Design review: a 63-residue minibinder against a fungal lectin-domain protein

The target is a Ricin B lectin domain-containing protein from Fusarium, possibly one domain of a longer chain.

Target sequence: MSGATVTLNTPQDGDIMYTVQQNEFKEAEYGGEGNKTIFDWSFGPVMNQGCIDLNTYEIKITPTYNGIQAGTLDGSLKDGMGINLDLFTAKGSQRWYLKNGNEIWTNLDIKIVFDGSFQGDYKIMSF

Starting binder sequence: EDYNYKGVIANAFEFDKKSGKFVLVETLELSMDEFKVFFKKVRKEFYENKKPRKTYNYIPIKN

Computed backbone of the complex, before any changes:
Amino acid sequence: MSGATVTLNTPQDGDIMYTVQQNEFKEAEYGGEGNKTIFDWSFGPVMNQGCIDLNTYEIKITPTYNGIQAGTLDGSLKDGMGINLDLFTAKGSQRWYLKNGNEIWTNLDIKIVFDGSFQGDYKIMSF
Amino acid sequence: EDYNYKGVIANAFEFDKKSGKFVLVETLELSMDEFKVFFKKVRKEFYENKKPRKTYNYIPIKN
Repeated sequence: MSGATVTLNTPQDGDIMYTVQQNEFKEAEYGGEGNKTIFDWSFGPVMNQGCIDLNTYEIKITPTYNGIQAGTLDGSLKDGMGINLDLFTAKGSQRWYLKNGNEIWTNLDIKIVFDGSFQGDYKIMSF
Repeated sequence: EDYNYKGVIANAFEFDKKSGKFVLVETLELSMDEFKVFFKKVRKEFYENKKPRKTYNYIPIKN
């Protein structure tokens, strides 16, 4: 039996932003997927694990925010990708983008309970 | 948001390789003071173990 779950909402048409919300519903099972990780990046309470296809720039990212795994986002680094956090413990957004044609970068603009705010741009990897 | 709640229900999940799913392994009902301590412990585990076995869900308990 699973407790309450998060809901990961896909972007609306023409948008690149996912939204993760924490539900009060207590019964759910999470489906997880273990793929090879091309990158495993962390900064404070934020962890991003994922992979990128270097020919198509398709990217999959599973972000975790201080113990809450948001699910797996799947998009194009050429277009960019992001997530709005509407969790009890975390609010704000994280975005991922391509820089210089060969670098995965992320922007943090989040507030985490008891940890304060995390704002900045960080390089995840070069390829 | 303000943190004026009675407490928090913390649900811990682990990935079960046999089922291929995250499975609930622990549920705790915590006061707000206990939750603050618990939340910092979880953060410390992430700093010490970049790939923790557990993920969490937190549900506030309204007054």

Structures and outcomes alike were computed, not measured, so every binding effect described here is a prediction that could be wrong.

The first design carried three substitutions in the binder: F22→I on strand 2, and F39→Q and R43→E on the helix. It was a poorer predicted binder than the starting design, which stayed the working design. In the starting design, F22 packed against target Y30, F39 sat among target N66, T89, I112, V113 and F114, and R43 formed a salt bridge with target D115. The model could not place the variant reliably, so its new contacts cannot be read. Losing aromatic bulk and reversing a charge that faced an acid plausibly hurt, but the three effects cannot be separated.

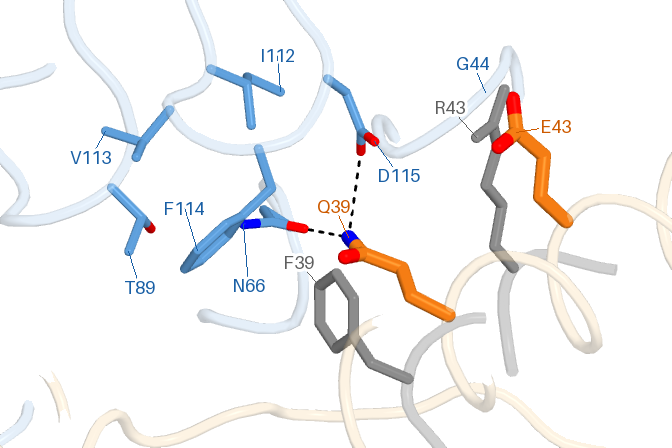
Close-up of F39→Q and R43→E, with the old side chains gray, the new ones orange, and target residues G44, N66, T89, I112, V113, F114 and D115 blue. Each close-up shows one of several predicted models, with close polar atoms joined by dashes; the text counts only contacts that most of the models share.

The next design combined K36→G and R43→D, both on the binder's helix. It came out behind the working design in the prediction. K36 had rested against target F114, and R43 had paired with target D115. No trustworthy placement emerged for the variant. Glycine has no side chain to cover F114, and an aspartate facing D115 would set two negative charges against each other; either could have contributed.

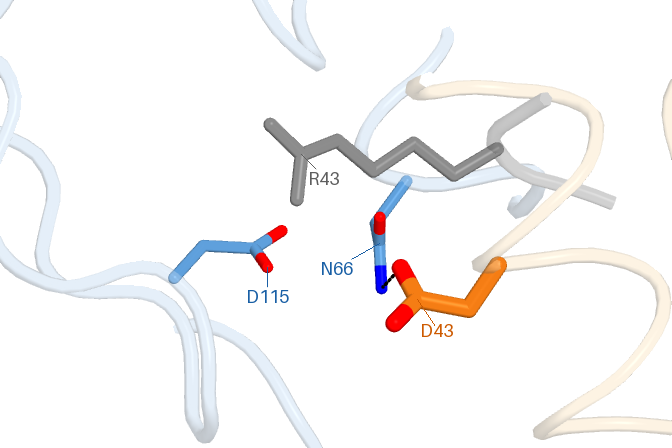
Close-up of R43→D, with target residues N66 and D115.

A single substitution followed on the helix: F46→Q. This was a better predicted binder, and Q46 was carried forward. F46 had packed only against target T64. Q46 still touched T64, added M47, and its side chain hydrogen-bonded to the backbone of target P45, N66 and G67. Nearby, binder F15 now met target Y30, while R43 gained a contact with P45 and lost its packing on D115. The likely reason is that a polar side chain suits a spot lined with exposed backbone better than a phenylalanine does.

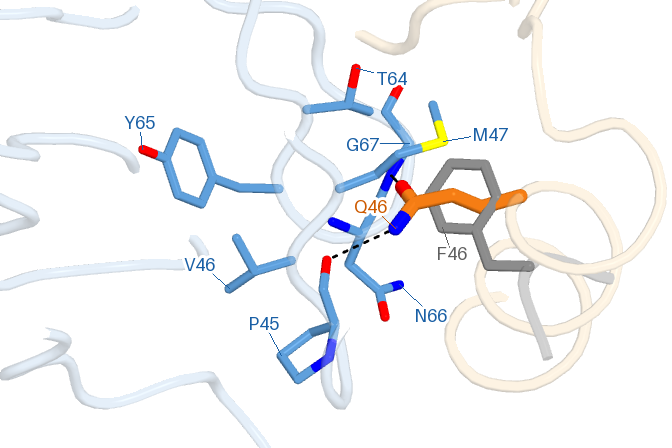
Close-up of F46→Q, with target residues P45, V46, M47, T64, Y65, N66 and G67.

On that new working design, F22→Y on strand 2 was paired with K36→E on the helix. The pair was predicted to destabilize the complex by a large margin, and the working design was kept. F22 had been packing on target A4, and K36 on target F114. The variant's position was too uncertain to show what replaced those contacts. The lysine-to-glutamate change reverses a charge and the tyrosine adds a hydroxyl, but this design alone cannot say which mattered.

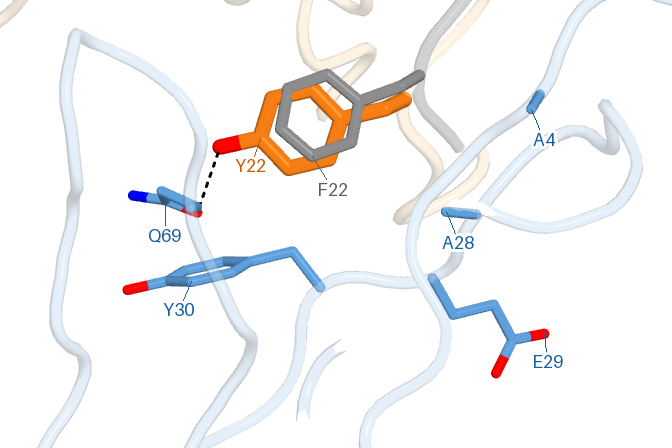
Close-up of F22→Y, with target residues A4, A28, E29, Y30 and Q69.

K36→E was then made alone. It was expected to hurt binding, and the working design did not change. E36 still lay against target F114, as K36 had, so lost packing at this position is not the explanation. Elsewhere, binder F15 let go of target Y30, and T55 lost its side-chain hydrogen bond to the backbone of target G67. The reversed charge is the probable cause, since target D115, an acid, directly follows F114.

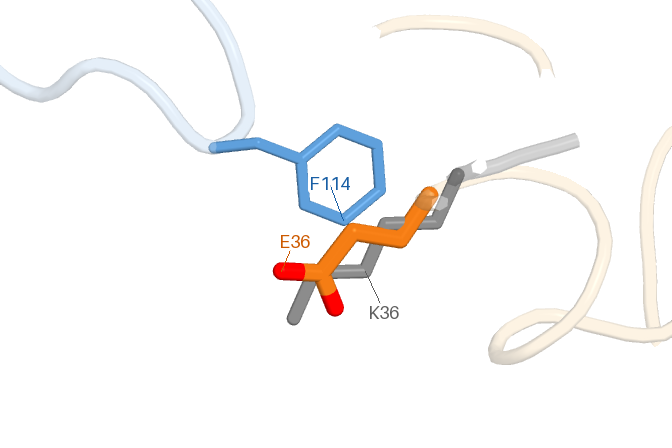
Close-up of K36→E, with target residue F114.

Next came F15→D on strand 1 together with R43→K on the helix. The prediction put this design far behind the working design, which remained in place. F15 had packed on target Y30; R43 had touched P45 and N66, hydrogen-bonded to N66 and paired with D115. The variant could not be positioned with confidence. Placing a charge where an aromatic ring had met another is a plausible penalty. Lysine keeps arginine's positive charge but offers fewer hydrogen-bonding groups, and its share of the loss is unknown.

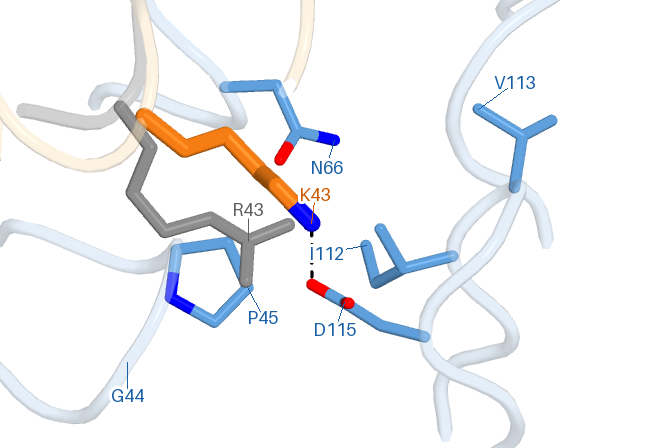
Close-up of R43→K, with target residues G44, P45, N66, I112, V113 and D115.

Three substitutions came together in the following design: F39→M on the helix, and T55→I and Y56→E on strand 3. It was a much poorer predicted binder, and none was kept. F39 had covered target N66, T89, I112, V113 and F114. T55's side chain had hydrogen-bonded to the backbone of G67 and Q69, while Y56 had packed on G67 and made backbone hydrogen bonds to T5 and G67. The new arrangement was not resolved. Isoleucine cannot make the side-chain hydrogen bonds of threonine, which may be part of the loss.

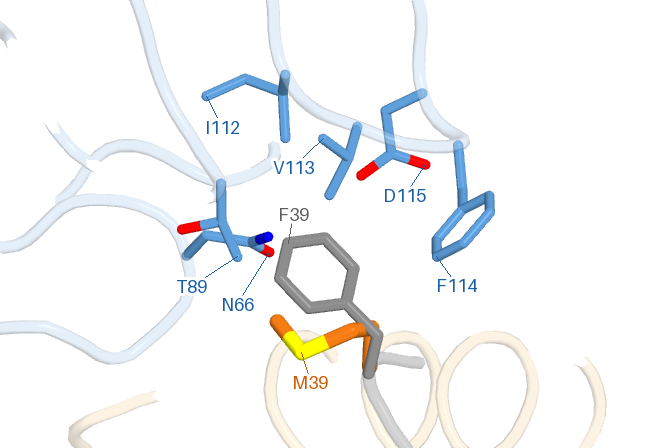
Close-up of F39→M, with target residues N66, T89, I112, V113, F114 and D115.

The next design changed K36→R on the helix and K51→N and P52→L in the loop after it. It came out ahead in the prediction, and all three substitutions joined the working design. R36 held the same contact with target F114 that K36 had. Position 51 had no steady contact before or after. L52 traded P52's contact with M47 for Q49, T62 and Q69, keeping its backbone hydrogen bond to Q69, and neighboring K50 picked up M47. The wider nonpolar contact of leucine may explain the gain, though the three changes were never separated.

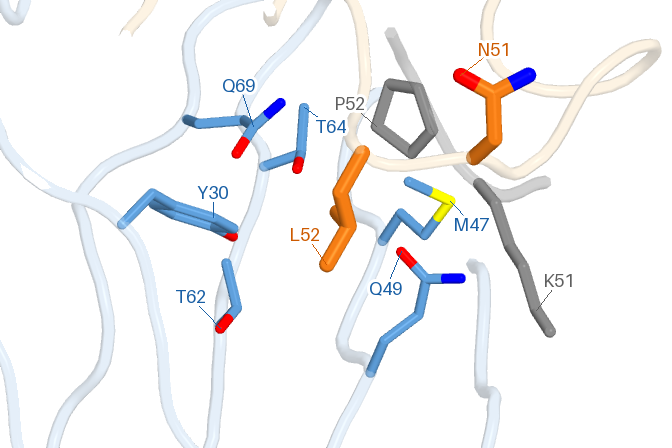
Close-up of P52→L and K51→N, with target residues Y30, M47, Q49, T62, T64 and Q69.

K54→A, on strand 3, was made by itself. It was predicted to weaken the complex severely, so K54 stayed. The only contact listed for K54 was a hydrogen bond from its backbone to target Q69. Alanine also has a backbone, so that contact does not explain the size of the drop, and the variant's own placement was unreliable.

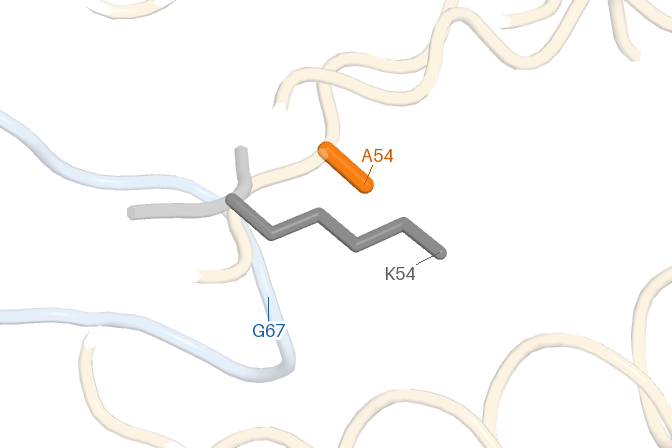
Close-up of K54→A, with the variant laid onto the earlier design's pose and target residue G67 drawn.

F22→Y returned, this time alone, on strand 2. The prediction was essentially level with the working design, and F22 was retained. F22 had packed on target Y30; Y22 packed on A4 instead and hydrogen-bonded to Q69. One contact seems to have been exchanged for others of similar worth, with an aromatic ring present in both cases.

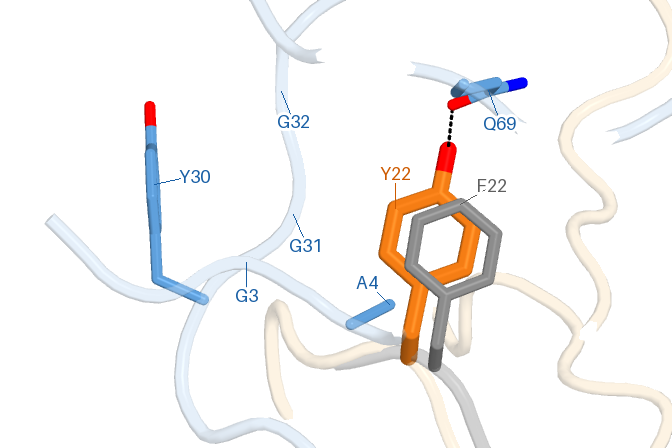
Close-up of F22→Y, with target residues G3, A4, Y30, G31, G32 and Q69.

Two substitutions were then combined: F39→L on the helix and Y56→H on strand 3. Together they gave a better predicted binder and became part of the working design. L39 kept N66 and F114 but gave up T89, I112 and V113. H56 preserved the backbone hydrogen bonds to T5 and G67 and added one from its side chain to the backbone of G67. Salt bridges also appeared from E1 to K111 and from K50 to D40, while Y47 lost G44. These new polar contacts may outweigh the lost packing.

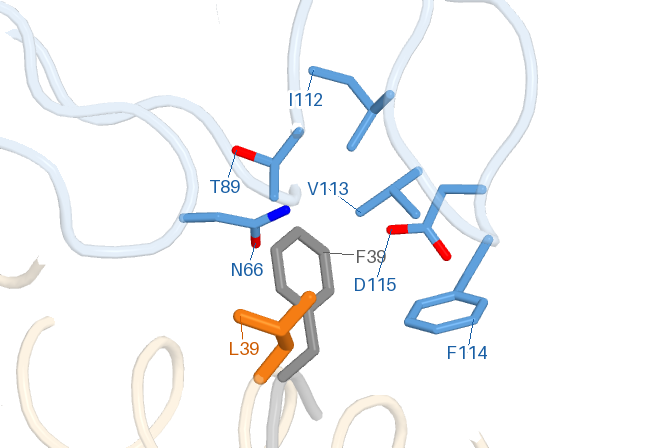
Close-up of F39→L, with target residues N66, T89, I112, V113, F114 and D115.

The following design joined R36→E on the helix with N49→K in the loop. It was a poorer predicted binder, and the working design stood. E36 still packed on target F114. K49 formed a salt bridge with D40, but K50 lost its own to the same residue, so one pairing merely replaced another. That leaves the reversed charge at 36 as the likelier problem, in line with the earlier K36→E result.

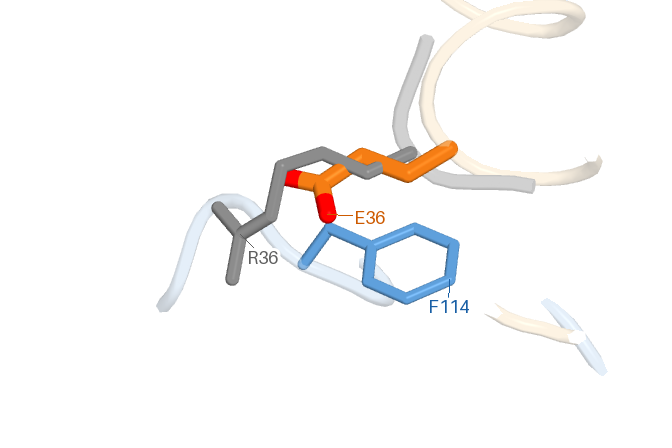
Close-up of R36→E, with target residue F114.

L39→F restored the original phenylalanine while H56 stayed. It was predicted to destabilize the complex strongly, and L39 was kept. F39 regained T89, I112 and V113, so the local contacts grew even as the prediction fell. The salt bridge from E1 to K111 disappeared, as did the side-chain hydrogen bond from Y58 to the backbone of N66. The larger ring may disturb its surroundings, but the contacts do not settle it.

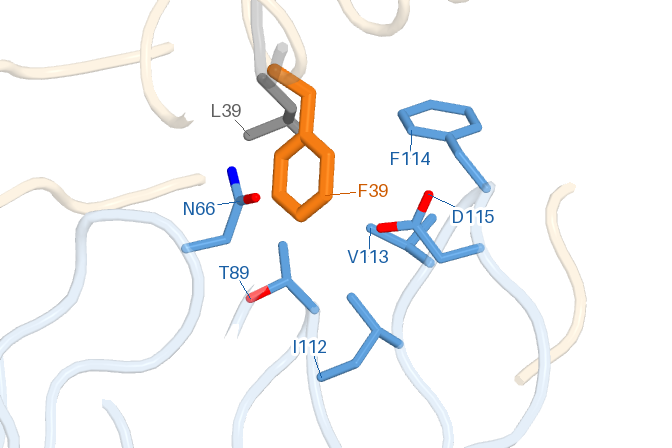
Close-up of L39→F, with target residues N66, T89, I112, V113, F114 and D115.

Y5→A in a loop, V8→I on strand 1 and L39→M on the helix were made together. The prediction fell far behind, and none was adopted. Y5 and V8 had both packed on target F88, and neither replacement held a steady contact there. M39 kept N66 and F114 and added T89, while E1 again lost K111. Uncovering F88 is the most visible damage, though the share of each substitution is unknown.

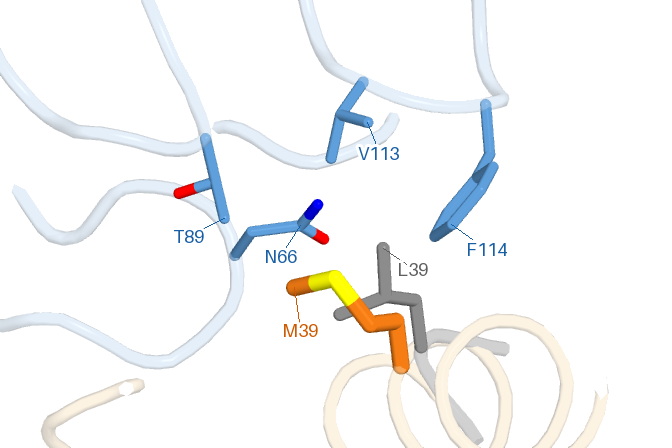
Close-up of L39→M, with target residues N66, T89, V113 and F114.

P60→L, near the end of the binder, was tested singly. It was a far poorer predicted binder, and P60 remained. L60 still packed on target F88, but Y5 and V8 both lost that residue, and E1 lost K111. Leucine is larger and more flexible than proline, which may have upset the shared packing around F88.

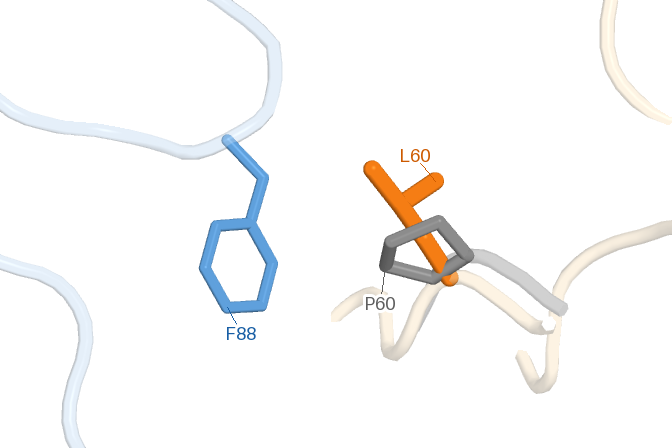
Close-up of P60→L, with target residue F88.

The last design combined Y3→F in a loop, R36→M on the helix and P60→E on strand 3. It was expected to bind much less well, and the working design was left unchanged. The whole binder shifted on the target. F3 lost Y3's contact with V113, M36 still met F114, and E60 left F88 for G3 and A4. Swapping a nonpolar proline for an acid beside F88 is a plausible cause, but the three changes cannot be told apart.

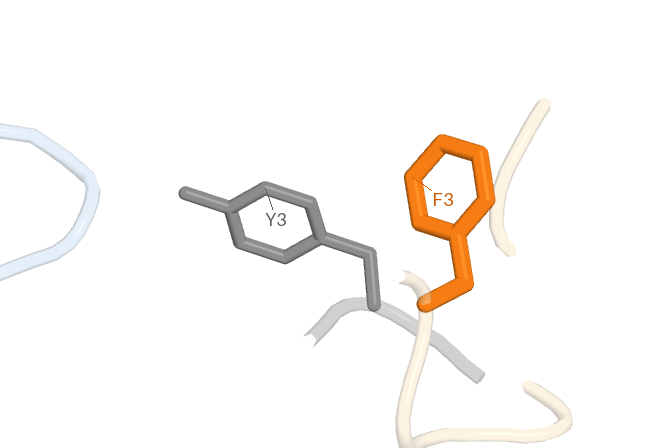
Close-up of Y3→F, with the old binder laid onto the new pose and no target residue close enough to be drawn.

The best design overall is therefore the one reached with F39→L and Y56→H, which also carries K36→R, F46→Q, K51→N and P52→L. It is a far better predicted binder than the starting design.

Final binder sequence: EDYNYKGVIANAFEFDKKSGKFVLVETLELSMDEFRVFLKKVRKEQYENKNLRKTHNYIPIKN

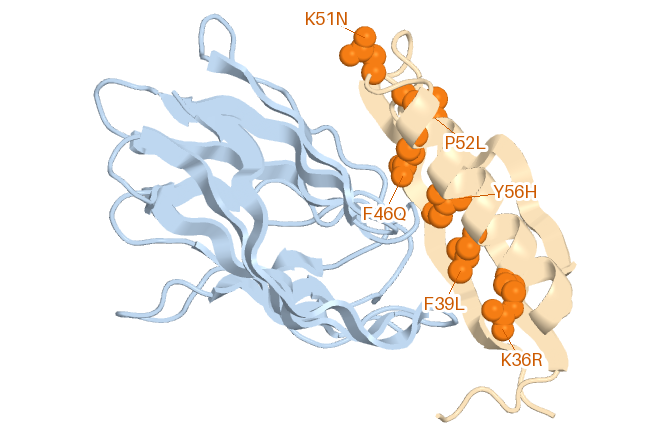
The whole final complex, with the target pale blue, the binder pale orange, and the side chains that differ from the start shown as orange spheres.

For this target, the predictions favor a helix that presents a polar side chain at 46, where glutamine alone brought a gain, and a leucine at 39, where returning to phenylalanine cost a great deal despite more contacts. Position 36, against F114, should avoid glutamate; arginine is in the best design, but its own benefit over lysine was not isolated. Arginine at 43 pairs with D115, and every design that replaced it did worse, always alongside other changes.

Around F88, the predictions favor keeping Y5, V8 and P60 together; P60→L alone was very costly. An aromatic residue suits position 22, where phenylalanine and tyrosine were about equal. K54 is worth keeping even though its contacts do not show why. Leucine at 52 and histidine at 56 both arrived in improved designs, so they are reasonable choices whose separate value remains open. Above all, more contact at one position did not guarantee a better prediction: a substitution has to leave its neighbors' contacts intact.